Scientist: The target is an Fe-containing alcohol dehydrogenase-like C-terminal domain-containing protein from Gammaproteobacteria.

Target sequence: MRSQQPDCSRWYAGGCLSGGVAFLKGLGLVHSISHMVGAEFDTHHGLTNAIALPVVLRFNAPDIVDKVPAMSRALGLDGTDFETFYQAICGLLDRLAIPKSLSEIGVPVDAARRLAEKAHLDAATGTNPRPADVESIERLIIEATTSGR

Starting nanobody, numbered sequentially along the chain: QVQLVESGGGLVQPGGSLRLSCAASGFTFDIRIMAWFRQAPGKEREGVSWLAIKTGKTTYVDSVKDRFTISRHNANNTVYLQMNMLKPEDTAIYYCAAIRLSSPYRSPSDGFYWGQGTQVTVSS

Structure prediction before any mutation:
Amino acid sequence: MRSQQPDCSRWYAGGCLSGGVAFLKGLGLVHSISHMVGAEFDTHHGLTNAIALPVVLRFNAPDIVDKVPAMSRALGLDGTDFETFYQAICGLLDRLAIPKSLSEIGVPVDAARRLAEKAHLDAATGTNPRPADVESIERLIIEATTSGR
Amino acid sequence: QVQLVESGGGLVQPGGSLRLSCAASGFTFDIRIMAWFRQAPGKEREGVSWLAIKTGKTTYVDSVKDRFTISRHNANNTVYLQMNMLKPEDTAIYYCAAIRLSSPYRSPSDGFYWGQGTQVTVSS
């Protein structure tokens, strides 16, 4: 008789995935983008983290590929290469019914430059494994709002 | 290396139509988004329309919705912007853009790629 878990638990699960792994805490752009999106558009922080995570993982890939085996083990995933790890993360987000893009939670793509300028100044950006300038952050936000994962 | 060449700009009366083309060469499988931007005199460059390559999803700013259509012709590696019901406020230099994201093998060519621009003037 029991149904699938409620909608609010999928939002919390997405946030827990993003924030519960020590490596994921070091993905500063997930946090800085989510801070600025949340500040302007009133989005849920954990949900916004989960939506932004895939594009930030791809941006950071050159700087984190050597850590993928340990991250996969910590998350109970089989893959040891970046693409397998990335697809497993996207698959988990899909199973949790996390929206694929920021536009699905009300973030317009024409805000991307403004959000990138603010995120670049956010303290969390400095903790990101790959250095990011405003242009880099802008293109991540454009992809997260238009294409999504 | 990705190169973008715009064409199709010109002078048109209000209510008229133009079709811009962006011929892409050196196109690679890691291009994620093709887009059109515009810059009017004295204004900042603004995005107009975006096409996600993987999904085909199109996105527009509110000011051009239902008037402009971005599309792609796979056989020619060409992206189009069909502009209908043109208004004087659409007057601008229109730029084609391509957005790459990095792969696991660091690439110095990440970022925006821009065409040279094509002038669109809407005037009586």

All structures and binding effects discussed here are computed predictions, not measurements.

What happens with p.Ala52Asn in CDR2 together with p.Arg100Tyr in CDR3?

Colleague: That design underperforms the start in silico by a wide margin. The binder's Ala52 rests against target Ser147, while its Arg100 only grazes target Arg139. With both mutations, the nanobody has no reliable predicted placement. Asparagine may crowd a spot suited to a methyl group, but either mutation could be responsible.

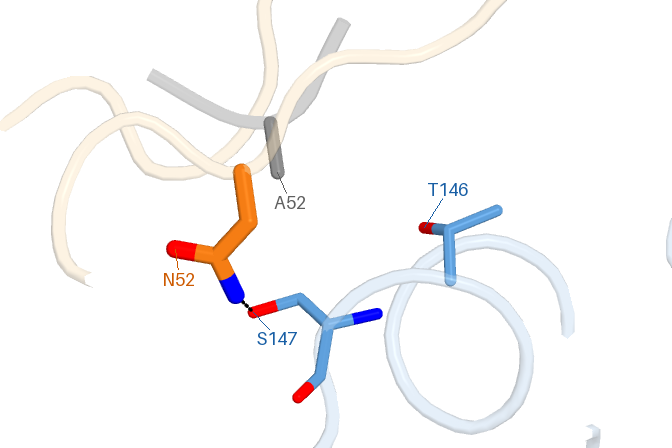
The p.Ala52Asn mutation near target Thr146 and Ser147, with the old side chain gray, the new one orange and target residues blue. These views use one predicted model apiece and draw its polar contacts as dashes; the text follows the consensus of the predictions, so the two can differ.

Scientist: What about p.Leu101Phe, in CDR3?

Colleague: It underperforms in silico. Leu101 only brushes target Glu143, and with phenylalanine the binding position becomes uncertain, so there are no new contacts to explain the result. The start remains the working design.

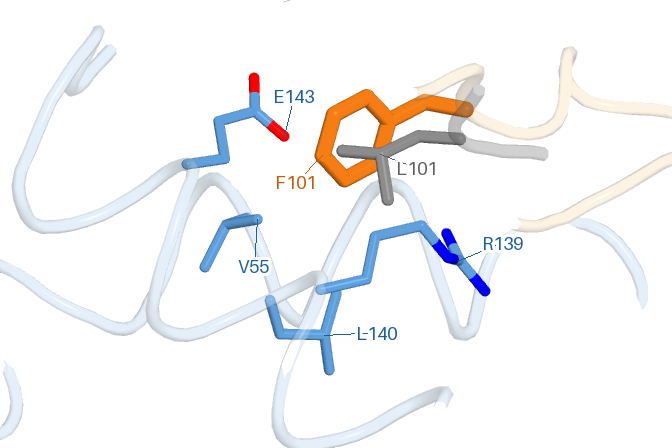
The p.Leu101Phe mutation with target Val55, Arg139, Leu140 and Glu143.

Scientist: And p.Arg32Asn, in CDR1?

Colleague: In silico, it underperforms badly. Arg32 lies against target Glu143 and forms a salt bridge with it. Asparagine is shorter and neutral, and the variant has no dependable pose. The charge pair probably helps anchor the nanobody, so Arg32 stays.

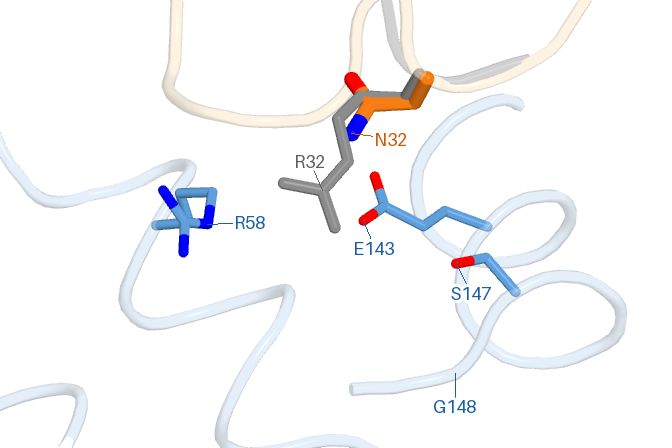
The p.Arg32Asn variant overlaid on the earlier pose, with target Arg58, Glu143, Ser147 and Gly148.

Scientist: Next is p.Trp50Tyr in CDR2 with p.Phe112Ile in CDR3.

Colleague: This pair outperforms the start in silico and becomes the working design. Trp50 packs against target Val109 and Thr146, and Tyr50 keeps both while adding target Ile142. Phe112 covers target Glu135, Glu138, Arg139 and Ile142, whereas Ile112 only skims Glu135 and Arg139. The binder's Ile33 also gains target Ser147, and its Thr59 gains target Thr146. Smaller side chains may let the nanobody settle more snugly against these helices, though this comparison cannot divide the credit.

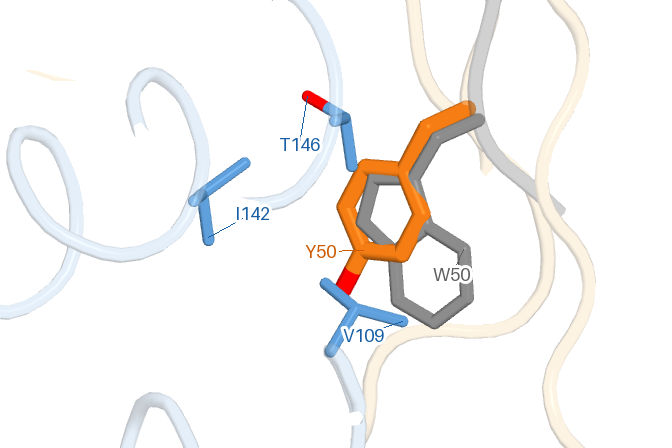
The p.Trp50Tyr mutation with target Val109, Ile142 and Thr146.

Scientist: How does p.Ile33Ala in CDR1 fare?

Colleague: It heavily underperforms the working design in silico. Ile33 nestles against target Ile142, Glu143 and Ser147, and the alanine variant cannot be placed with confidence. Trimming the branched side chain to a methyl group likely removes important nonpolar packing.

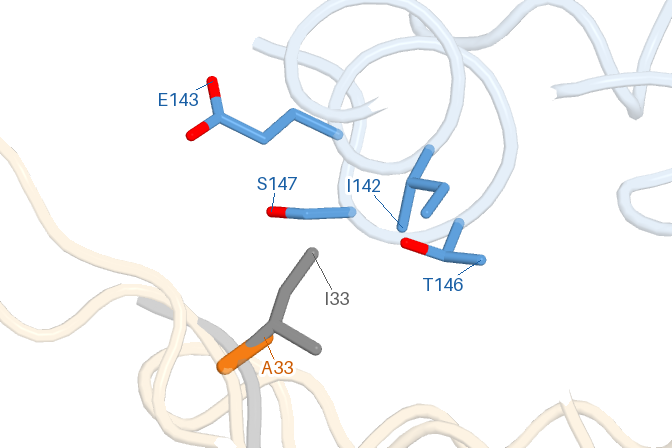
The p.Ile33Ala variant overlaid on the earlier pose, with target Ile142, Glu143, Thr146 and Ser147.

Scientist: What about p.Pro108Leu and p.Asp110Thr, both in CDR3?

Colleague: Together they underperform sharply in silico. Pro108 lightly touches target Arg130, and the binder's Asp110 makes a salt bridge with that arginine. Neither replacement keeps a stable contact, and the binder's Ile99 loses target Glu143. The cause could be the missing charge, a loop loosened by losing proline, or both.

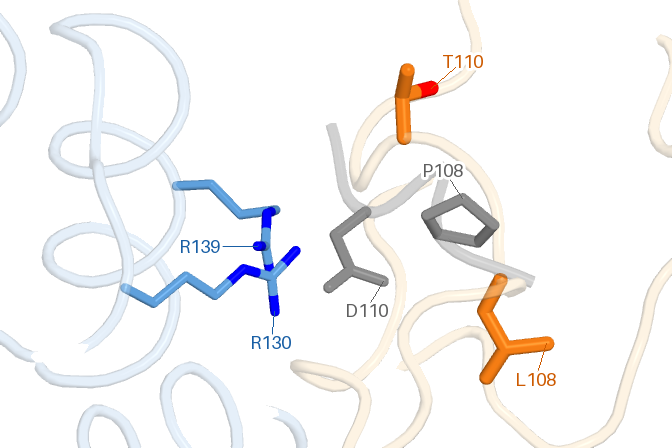
The p.Asp110Thr and p.Pro108Leu mutations with target Arg130 and Arg139.

Scientist: And p.Ser103Tyr, in the same loop?

Colleague: It outperforms the working design in silico and is carried forward. Ser103 makes only glancing contact with target Arg58, Ala61 and Pro62. Tyrosine lays its ring against target Arg58 and Phe82 and hydrogen bonds to target Glu83, so both the ring and its polar tip appear useful.

The wider interface shifts too. The binder's Lys57 gains a hydrogen bond to target Ser101 and packing on Thr146, and the binder's Asp62 moves away from the like-charged target Asp110. On the other hand, Ile33 loses target Ser147, Ile99 loses target Glu143, and the binder's Arg32 approaches target Arg58, another positive charge.

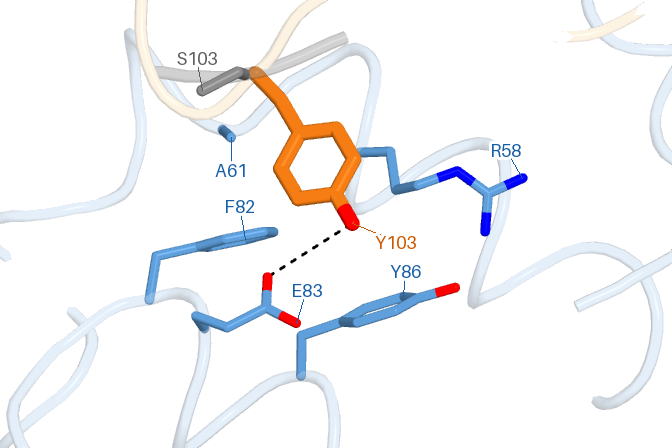
The p.Ser103Tyr mutation with target Arg58, Ala61, Phe82, Glu83 and Tyr86.

Scientist: What does p.Leu101Phe do in this background?

Colleague: Here it outperforms in silico, and Phe101 joins the working design. Leu101 now sits against target Arg58 and Phe59, and the ring keeps those contacts while reaching target Leu140. The same mutation was unfavorable at the start, when leucine hardly met the target. The intervening mutations seem to have positioned the loop where a ring can use this nonpolar surface.

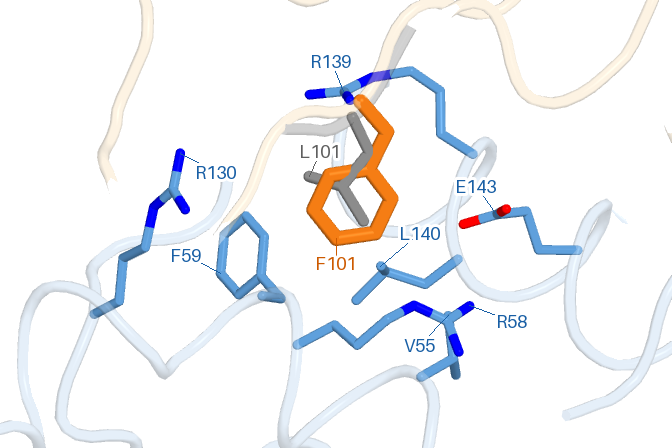
The p.Leu101Phe mutation with target Val55, Arg58, Phe59, Arg130, Arg139, Leu140 and Glu143.

Scientist: Then p.Tyr103Trp?

Colleague: The design underperforms in silico, and by a lot. Like tyrosine, tryptophan packs against target Arg58 and Phe82, and it adds packing on Glu83 and Tyr86. But the hydrogen bond to Glu83 disappears. Broader contact apparently cannot make up for that bond, or the larger ring fits awkwardly.

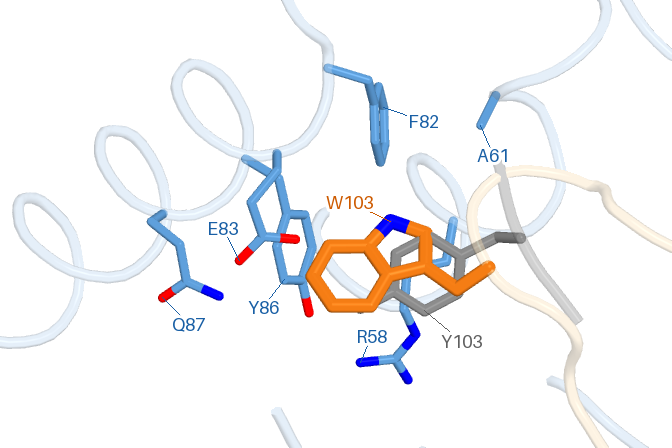
The p.Tyr103Trp mutation with target Arg58, Ala61, Phe82, Glu83, Tyr86 and Gln87.

Scientist: What about p.Tyr105Phe, further along CDR3?

Colleague: It roughly matches the working design in silico. Either ring just grazes target Pro62, which suggests this hydroxyl contributes little. Tyr105 stays.

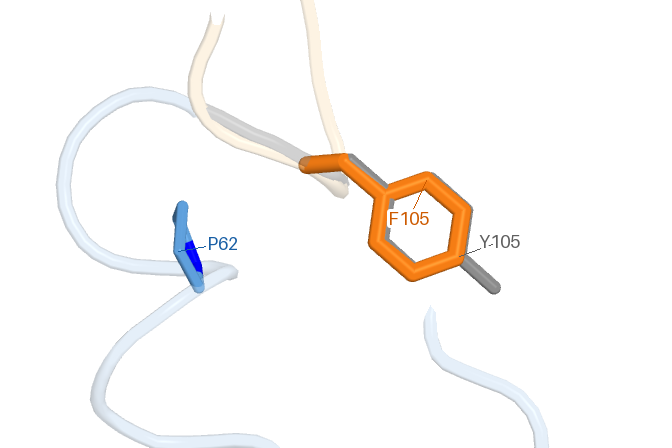
The p.Tyr105Phe mutation beside target Pro62.

Scientist: And p.Ile99Tyr with p.Phe101Tyr, both in CDR3?

Colleague: That combination underperforms severely in silico. Ile99 packs against target Arg139 and Ile142, and Phe101 against target Arg58, Phe59 and Leu140. With the tyrosines, no trustworthy pose emerges. A ring at 99 may be too bulky, or a hydroxyl at 101 may be unwelcome on a nonpolar patch, but the effects cannot be separated.

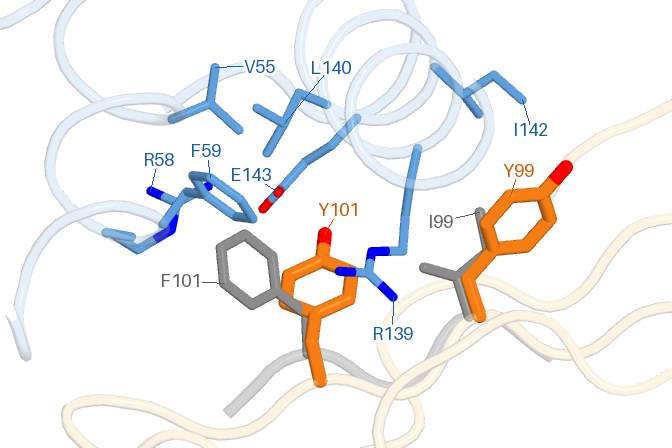
The p.Phe101Tyr and p.Ile99Tyr mutations with target Val55, Arg58, Phe59, Arg139, Leu140, Ile142 and Glu143.

Scientist: What if p.Tyr50Trp restores the original CDR2 residue?

Colleague: The reversion underperforms in silico by a large margin. Tyr50 fits against target Val109, Ile142 and Thr146, while tryptophan leaves the pose unresolved. This isolates a preference for tyrosine in the working design. Since the start accommodates tryptophan, the larger ring may be a problem only in the current arrangement.

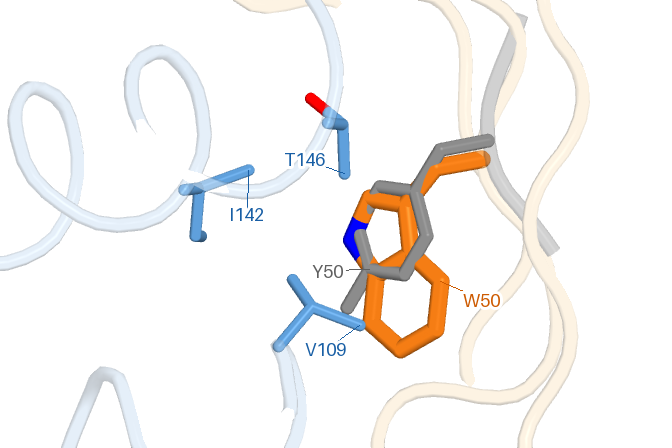
The p.Tyr50Trp mutation with target Val109, Ile142 and Thr146.

Scientist: How about p.Tyr103Ile?

Colleague: In silico, it greatly underperforms. Tyrosine's packing on target Arg58 and Phe82 and its hydrogen bond to Glu83 all vanish, and isoleucine finds no lasting contact. The binder's Lys57 also loses its bond to target Ser101. At target Arg130, the binder's Asp110 regains a salt bridge and its like-charged Arg106 pulls away, but that does not rescue the design. Position 103 seems to need tyrosine's reach and hydroxyl, beyond hydrophobicity alone.

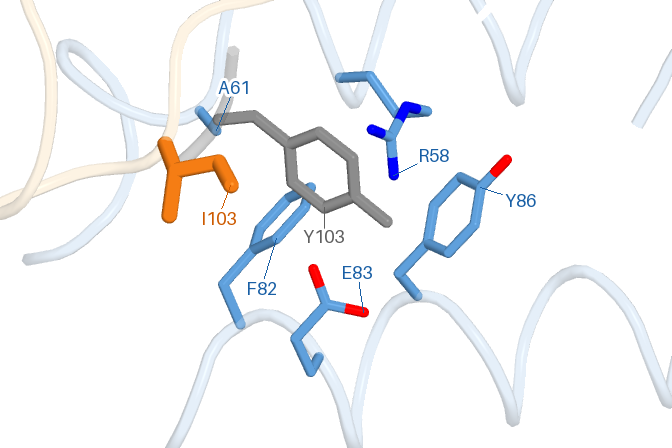
The p.Tyr103Ile mutation with target Arg58, Ala61, Phe82, Glu83 and Tyr86.

Scientist: And the charge reversal p.Lys54Asp, in CDR2?

Colleague: It underperforms the working design in silico. Lys54 brushes target Arg149, so an acid might seem suitable, but Asp54 forms no salt bridge and merely skims target Ser147. These faint contacts do not explain the drop.

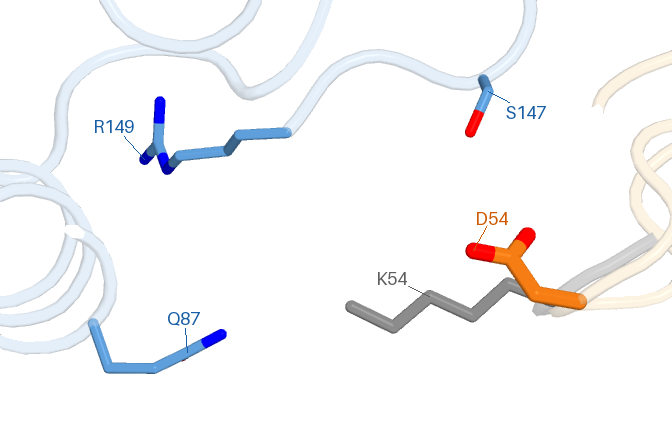
The p.Lys54Asp mutation with target Gln87, Ser147 and Arg149.

Scientist: What about p.Phe101Trp?

Colleague: Tryptophan underperforms phenylalanine in silico. It keeps target Phe59 and Leu140 and adds Val55 and Glu143, but gives up Arg58. The binder's Ile112 also loses its packing on target Glu135. The bigger ring may shift the loop out of its better fit.

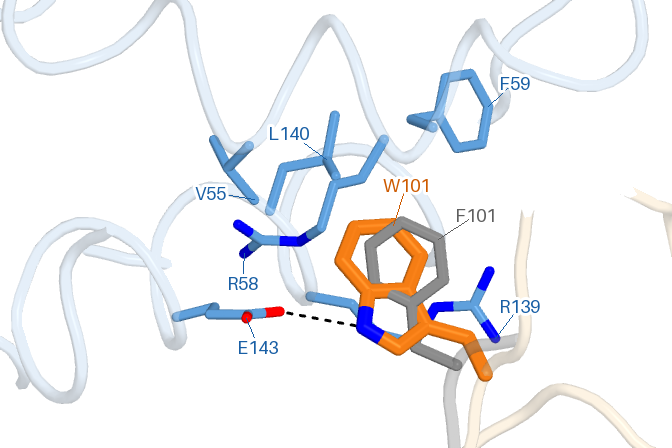
The p.Phe101Trp mutation with target Val55, Arg58, Phe59, Arg139, Leu140 and Glu143.

Scientist: Which design is best overall?

Colleague: The one carrying p.Trp50Tyr, p.Leu101Phe, p.Ser103Tyr and p.Phe112Ile. It far outperforms the start in silico, with a confidently predicted interface.

Its sequence is: QVQLVESGGGLVQPGGSLRLSCAASGFTFDIRIMAWFRQAPGKEREGVSYLAIKTGKTTYVDSVKDRFTISRHNANNTVYLQMNMLKPEDTAIYYCAAIRFSYPYRSPSDGIYWGQGTQVTVSS

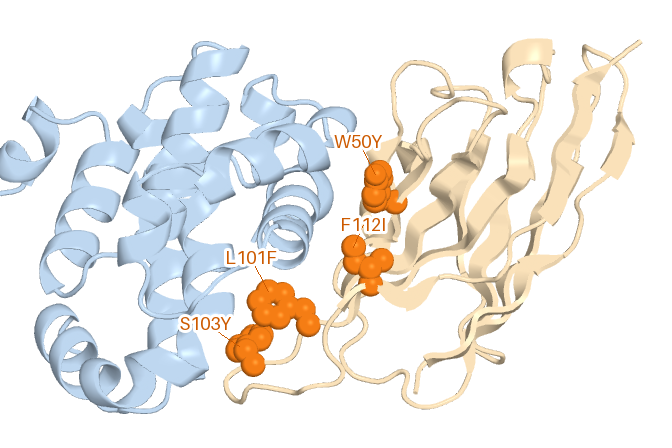
The whole final complex, with the target pale blue, the binder pale orange and side chains that differ from the start as orange spheres.

Scientist: So what does this target want from a binder?

Colleague: The predictions favor closely fitted packing on its helices, supported by polar anchors. In CDR3, that means Tyr103 against target Arg58 and Phe82, with a hydrogen bond to Glu83. Once that is in place, they favor Phe101 against target Arg58, Phe59 and Leu140. In CDR1 and CDR2, they favor a long positive side chain at 32 for target Glu143, a branched nonpolar one at 33 for Ile142, and tyrosine at 50 for Val109, Ile142 and Thr146.

The binder's Ala52, Lys57, Thr59, Ile99, Pro104 and Ile112 also line the modelled interface, and its Arg106 pairs with target Asp63, though none is varied alone. Position 105 accepts either tyrosine or phenylalanine.

In the final design, the predictions argue against tryptophan at 50, 101 or 103, isoleucine at 103, and aspartate at 54. They also discourage shortening 32 or 33, and the paired mutations at 52 and 100, 99 and 101, and 108 and 110. Touching more of the target is not enough, and a mutation that is unfavorable in one background can be favored in another.